# Mutations in a helical minibinder against a Streptomyces CinA domain protein

The binder covers a face of the Streptomyces CinA C-terminal domain-containing protein where β-strands present tyrosine, methionine and other largely nonpolar side chains, bordered by loops and acidic residues. The binder has 72 residues, and its second helix makes most of the contacts, with support from the first.

Target sequence: MPAPSAGQFLQNALNRAGITSRSDGDGASSYIAIPVGAHGIIMVTGMTGRAKENETDYRPIEHQGWGAVYYPDTKADDGDFTEFYRSTTPDLAQDTARVVKAVQDVIAQRSAS

Starting binder sequence: QRKYTKKQARRMIKDFQKERKRTQKKLRYYRNLGEPKSEGEAEYIRKQLEALRKIEFRLALQISSRRHFLEQ

Predicted structure:
Amino acid sequence: MPAPSAGQFLQNALNRAGITSRSDGDGASSYIAIPVGAHGIIMVTGMTGRAKENETDYRPIEHQGWGAVYYPDTKADDGDFTEFYRSTTPDLAQDTARVVKAVQDVIAQRSAS
Amino acid sequence: QRKYTKKQARRMIKDFQKERKRTQKKLRYYRNLGEPKSEGEAEYIRKQLEALRKIEFRLALQISSRRHFLEQ
């Protein structure tokens, strides 16, 4: 069985926390997408230090950090995003635990409003 | 070892922001069209909106990663 990619590792951690996610992207970048409410989305992407940044399909040893952004309303004409997590931690397990916590906090804050 | 300098990153952010604004303008255009004239036009508009939103998301991530680099 091949080892999980960094993105699969993150999705597994999100699933254990009860958070639905999908792998998504275009030809230039990929990210883990987390729906938030009816029109919101969180996007988490990895960095390996190579020229093609914003990837999720890479070996855990290559991990250099997670970055995460939150769009509260993808249906707004002039939608904007918030950068709520950035790391340079190559320890994938530690970094993933931290970004999952940050994701949980964003979801909780939206629910409390 | 790095693929770009901090000066290059600042330029990339500026360029990505310009492209993001152009993408948002195209999104507004398609969202504000009236009723589609046919099922074919409806499908075309839906596909355009999907593709443009993915481009905007990519640009947001590219801006974020360059800002992250600049803060190191």

All structures and binding effects described here come from computation, not experiment. Each mutant is compared with its parent, the best design up to that point.

## R53L, R58S, R66G and R67A

The mutant combining R53L, R58S, R66G and R67A is about level with the parent by the score and is not kept. On the binder's second helix, Arg58, Arg66 and Arg67 give up salt bridges to target Asp26, Glu53 and Glu83, respectively, and Arg53 gives up a hydrogen bond to the target Thr74 backbone. New hydrogen bonds may compensate, including those from binder Ser58 to target Asp26 and Ser29 and from binder Ser64 to target Arg86.

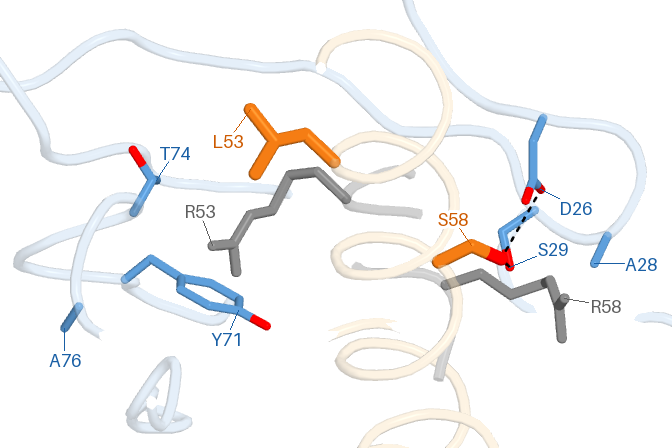
R58S and R53L near target Asp26, Ser29 and Thr74, with old side chains in gray, new ones in orange and target residues in blue. Here and below, any dashes link polar atoms that lie close in one sampled model; the description keeps to bonds found in a majority of the models.

## I63N

I63N is computed to be unfavorable. Ile63, on the binder's second helix, only grazes target Phe81, yet the asparagine mutant cannot be placed reliably on the target. A nonpolar side chain may suit the neighboring ring, and asparagine tends to destabilize helices, but so slight a contact does not settle the cause.

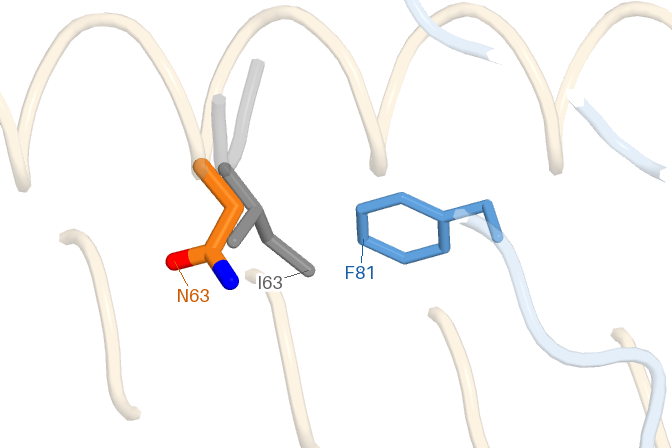
I63N beside target Phe81.

## Y4F, R31K, L61F and I63E

With Y4F, R31K, L61F and I63E, the binder is predicted to bind more weakly. In the parent, binder Tyr4 hydrogen-bonds to target Glu53, binder Arg31 pairs with target Asp77, and binder Leu61 sits among target Tyr31, Met43, Thr45 and Val69. The mutant's binding mode is uncertain. The missing hydroxyl at position 4, a bulkier ring at 61 or a charge at 63 could each contribute.

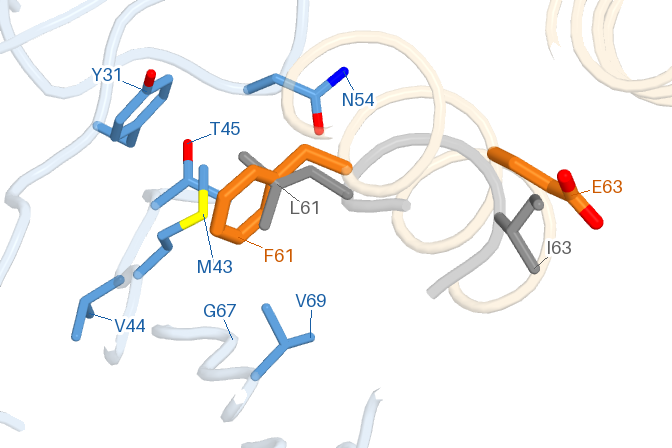
L61F and I63E, shown with target Tyr31, Met43, Thr45 and Val69.

## K3E, R28D, R31V and R53D

Together, K3E, R28D, R31V and R53D make a mutant far inferior by the score. Binder Arg28 and Arg31, on the first helix, originally contact target Asp77, while binder Arg53 meets target Thr74. No dependable complex emerges after the change. Every mutation here removes a positive charge and most add a negative one, so repulsion from the acidic target is a plausible cause.

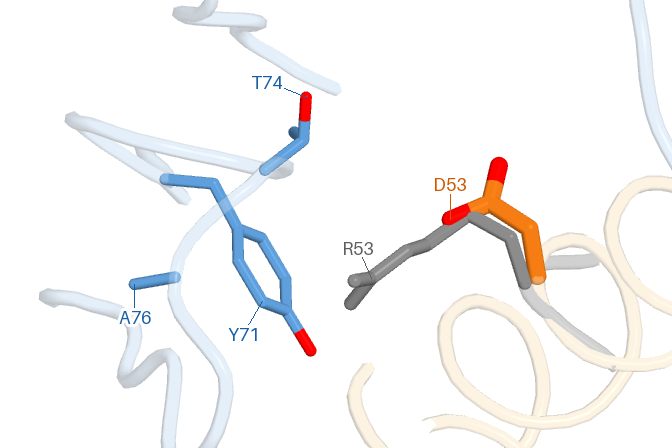
R53D overlaid on the parent's pose, near target Tyr71, Thr74 and Ala76.

## F57L

F57L leaves predicted binding essentially unchanged, and the parent stays. Phe57, on the binder's second helix, rests against target Tyr31, Ile41, Met43, Tyr71 and Thr74. Leucine retains Ile41, Met43 and Tyr71, and binder Ser65 gains a hydrogen bond to target Asn54. This nonpolar patch apparently does not require an aromatic partner.

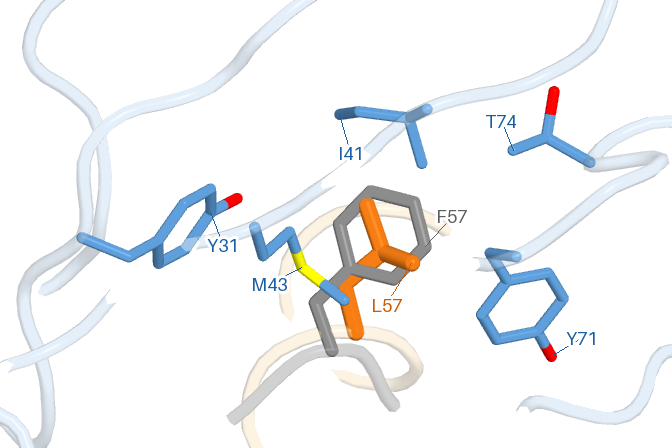
F57L among target Tyr31, Ile41, Met43, Tyr71 and Thr74.

## A60E

The computed effect of A60E is strongly unfavorable. The methyl group of binder Ala60 fits against target Tyr71 and Phe81, whereas the glutamate mutant has no well-defined placement. The space beside these rings probably cannot accommodate a longer, charged side chain.

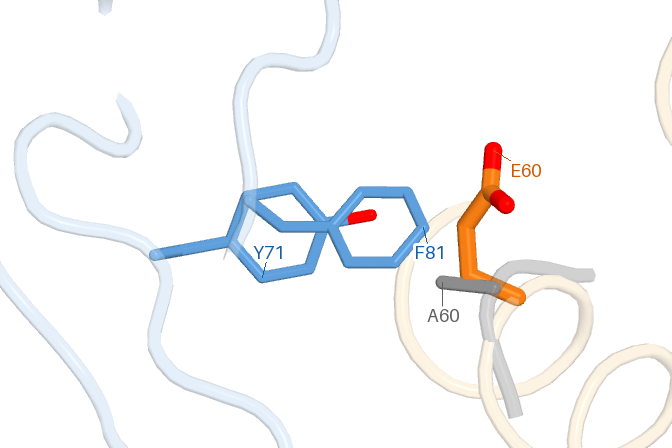
A60E next to target Tyr71 and Phe81.

## R67M

R67M is inferior to the parent by the score. Binder Arg67 loses its salt bridge to target Glu83, and methionine finds no lasting partner. Binder Arg20 and Ala60 also lose contacts with target Tyr71. The salt bridge alone is an incomplete explanation, because the earlier mutant containing R67A lacks it at no net cost.

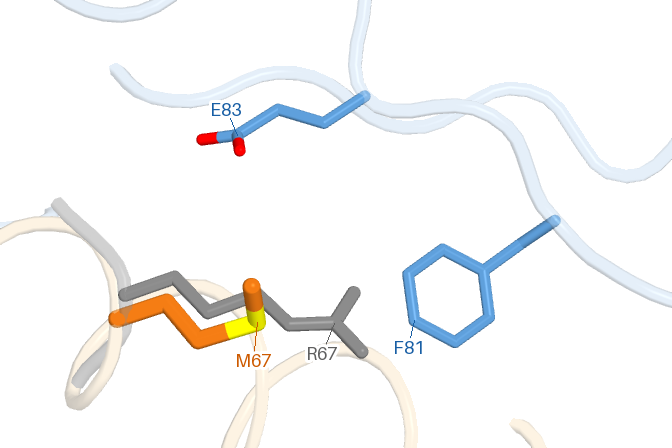
R67M near target Phe81 and Glu83.

## R20W, Q24Y, I63S and Q72H

The combination of R20W, Q24Y, I63S and Q72H is predicted to bind much more weakly. Arg20, on the binder's first helix, hydrogen-bonds to target Tyr71 and the Gly79 backbone, pairs with Asp80 and lies against Phe81. Binder Gln24 also bonds to that backbone, and binder Gln72 touches target Thr88. The mutant yields no trustworthy arrangement. Bulky aromatics likely disrupt the polar network, although another polar replacement of binder Ile63 may share the blame.

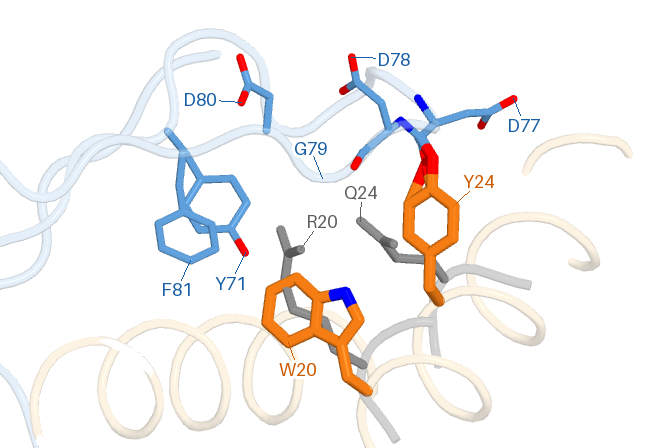
R20W and Q24Y beside target Tyr71 and the stretch from Asp77 to Phe81.

## E56D

E56D is far superior by the score, and this mutant becomes the parent. Glu56, on the binder's second helix, both hydrogen-bonds to and leans against target Tyr71. Aspartate keeps the hydrogen bond with a side chain one methylene shorter, which may cost less flexibility on binding. The contacts do not explain the size of the gain, since binder Arg20 and Ala60 lose interactions with target Tyr71, and binder Gln24 loses its bond to target Gly79.

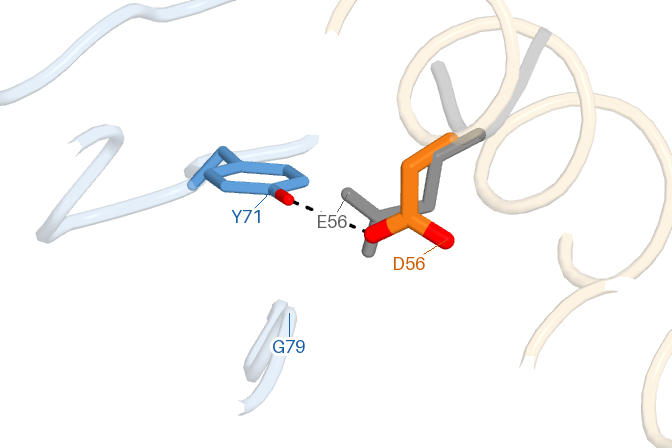
E56D with target Tyr71 and Gly79.

## K26R, E41D, F57L and H68F

Adding K26R, E41D, F57L and H68F gives a mutant predicted to bind more tightly, and all four are carried forward with E56D. Late in the second helix, the parent's His68 contacts only target Arg86, whereas Phe68 also reaches target Met47 and Thr88. Binder Leu57 again covers target Ile41, Met43 and Tyr71, and binder positions 26 and 41 make no persistent contact. Broader packing by Phe68 is a reasonable explanation, given that F57L alone is neutral in the starting design, but no mutant isolates it.

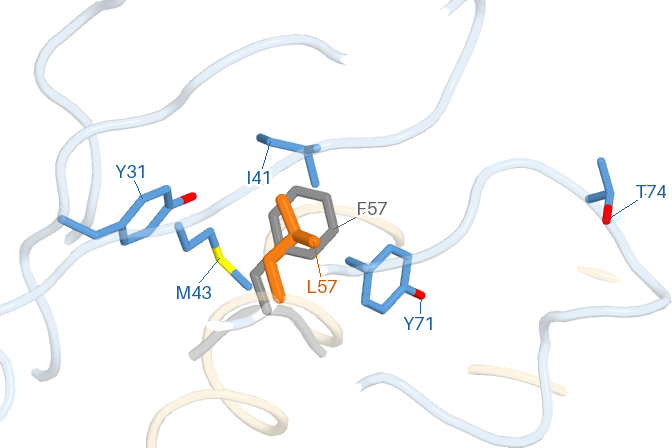
F57L against target Ile41, Met43 and Tyr71, with Tyr31 and Thr74 nearby.

## K3R, K54R, I63T and R67I

K3R, K54R, I63T and R67I are jointly computed to be very unfavorable. In the current parent, binder Lys3 touches target Ala51, binder Lys54 forms a salt bridge with target Asp24, and binder Ile63 rests on target Phe81, which binder Arg67 only brushes. The mutant's position on the target is unresolved. Both lysine replacements preserve charge, so suspicion falls somewhat more on positions 63 and 67, though the effects cannot be separated.

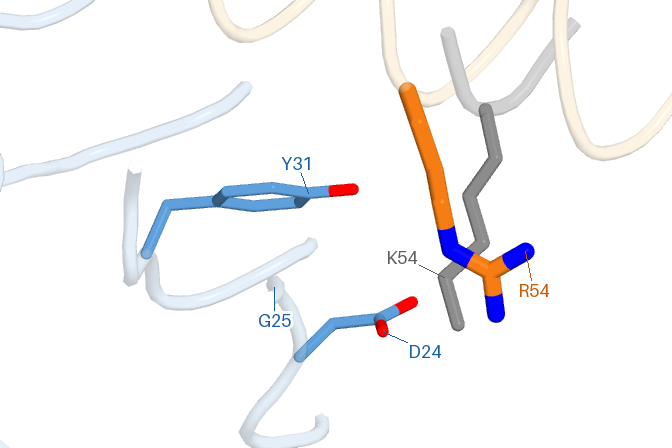
K54R superimposed on the parent's pose, near target Asp24, Gly25 and Tyr31.

## F16Y, Q17E, D41E and L57H

The mutant carrying F16Y, Q17E, D41E and L57H is markedly inferior by the score. Of these binder positions, only 57 steadily contacts the target. Histidine keeps leucine's partners and adds packing and a hydrogen bond with target Tyr31, but the binder shifts and its Leu61 loses target Met43. A polar ring may be a poor match for this nonpolar patch, although the other mutations could act indirectly.

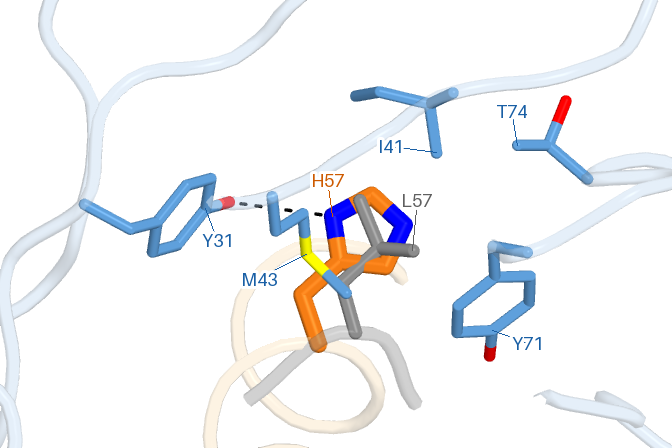
L57H amid target Tyr31, Ile41, Met43 and Tyr71.

## K3Q, D56H, L57Y and R58A

For K3Q, D56H, L57Y and R58A, the prediction is much weaker binding. Binder His56 retains the hydrogen bond to target Tyr71, and binder Tyr57 extends its packing to target Tyr31 and Thr74. However, binder Ala58 cannot form the salt bridge to target Asp26, and binder Gln3 loses target Ala51. These losses may outweigh the added packing, particularly as alanine lacks the hydrogen bonding that serine offers at position 58. Replacing Asp56 may also be costly.

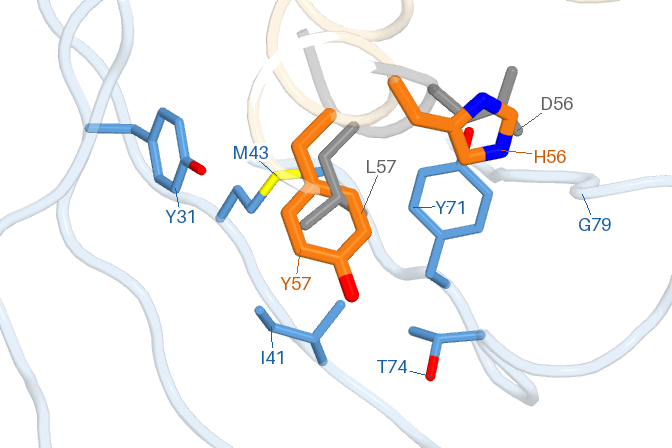
L57Y and D56H near target Tyr31, Met43, Tyr71 and Thr74.

## Q72R

Q72R is computed to be unfavorable. Neither the parent's glutamine nor the new arginine holds a stable target contact from the binder's C-terminus, while binder Arg58 regains packing against target Asp26. The contacts do not account for this result.

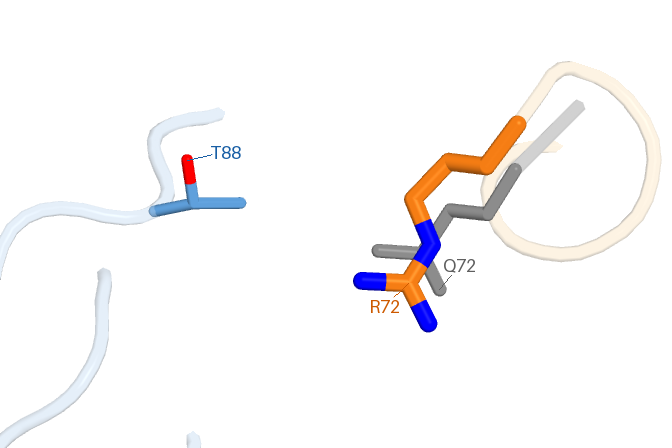
Q72R near target Thr88.

## Q1T, L57I, R58Y and S65K

Introducing Q1T, L57I, R58Y and S65K leaves the design far inferior by the score. In the parent, binder Leu57 occupies the nonpolar patch, binder Arg58 pairs with target Asp26, and binder Ser65 touches target Glu53 while hydrogen-bonding to Asn54. The mutant has no reliably modelled interface. Branching near the backbone at 57, lost charge at 58 and crowding at 65 are all possible causes.

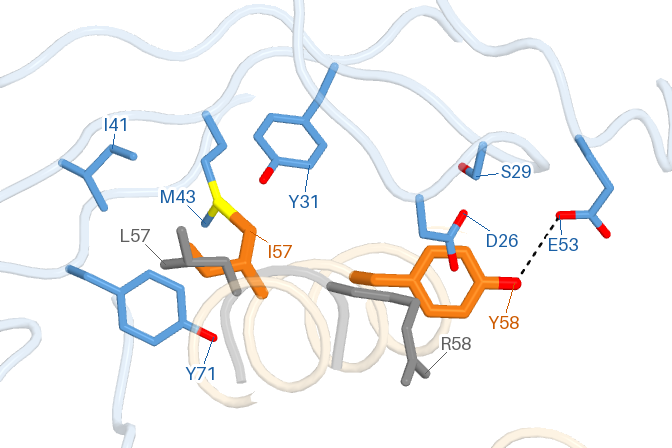
L57I and R58Y with target Asp26, Ser29, Ile41, Met43 and Tyr71.

## L61W

The L61W mutant is predicted to bind far more weakly. Binder Leu61 nestles among target Tyr31, Met43, Thr45 and Val69, and its backbone hydrogen-bonds to target Asn54. With tryptophan, no convincing complex forms in the model. The site probably lacks room for a large ring, consistent with the earlier mutant containing L61F.

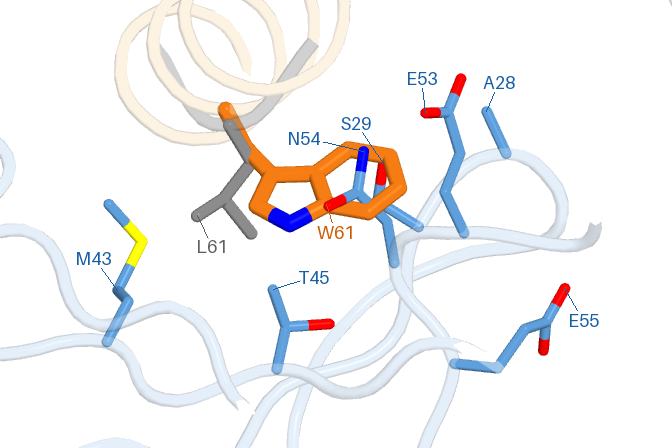
L61W laid onto the parent's pose, near target Ser29, Met43, Thr45 and Asn54.

## The final design and the target's preferences

The best design carries K26R, E41D, E56D, F57L and H68F. It is far superior to the starting binder by the score, and its interface is predicted with confidence.

Final binder sequence: QRKYTKKQARRMIKDFQKERKRTQKRLRYYRNLGEPKSEGDAEYIRKQLEALRKIDLRLALQISSRRFFLEQ

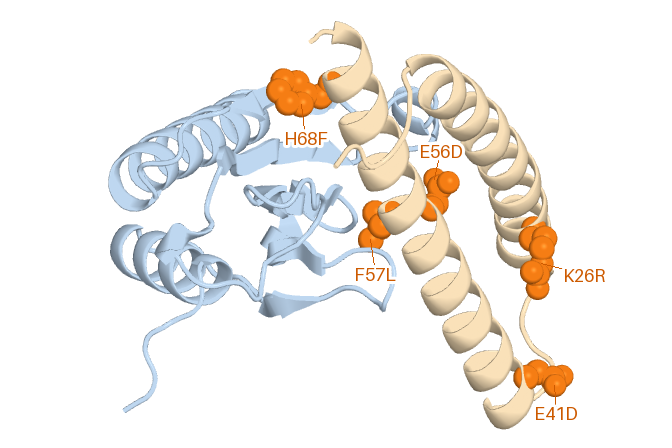
The final complex, with the target in pale blue, the binder in pale orange and side chains that differ from the start as orange spheres.

The predictions favor a second helix that lays closely fitting nonpolar side chains across the target's strands and adjoining loops. On the binder, this means leucine or phenylalanine at 57, alanine at 60, leucine at 61, isoleucine at 63 and, less certainly, phenylalanine at 68. The clearest single gain comes from aspartate at 56, hydrogen-bonded to target Tyr71.

Around this core, the favored design sets binder Lys54, Arg58 and Arg66 against target Asp24, Asp26 and Glu53, and binder Arg20 against target Phe81. Its small Ser64 and Ser65 hydrogen-bond to target Glu83 and Asn54. Some salt bridges appear replaceable, but the predictions disfavor a broad shift toward negative charge, as well as glutamate at 60, large rings at 61 and polar residues at 63.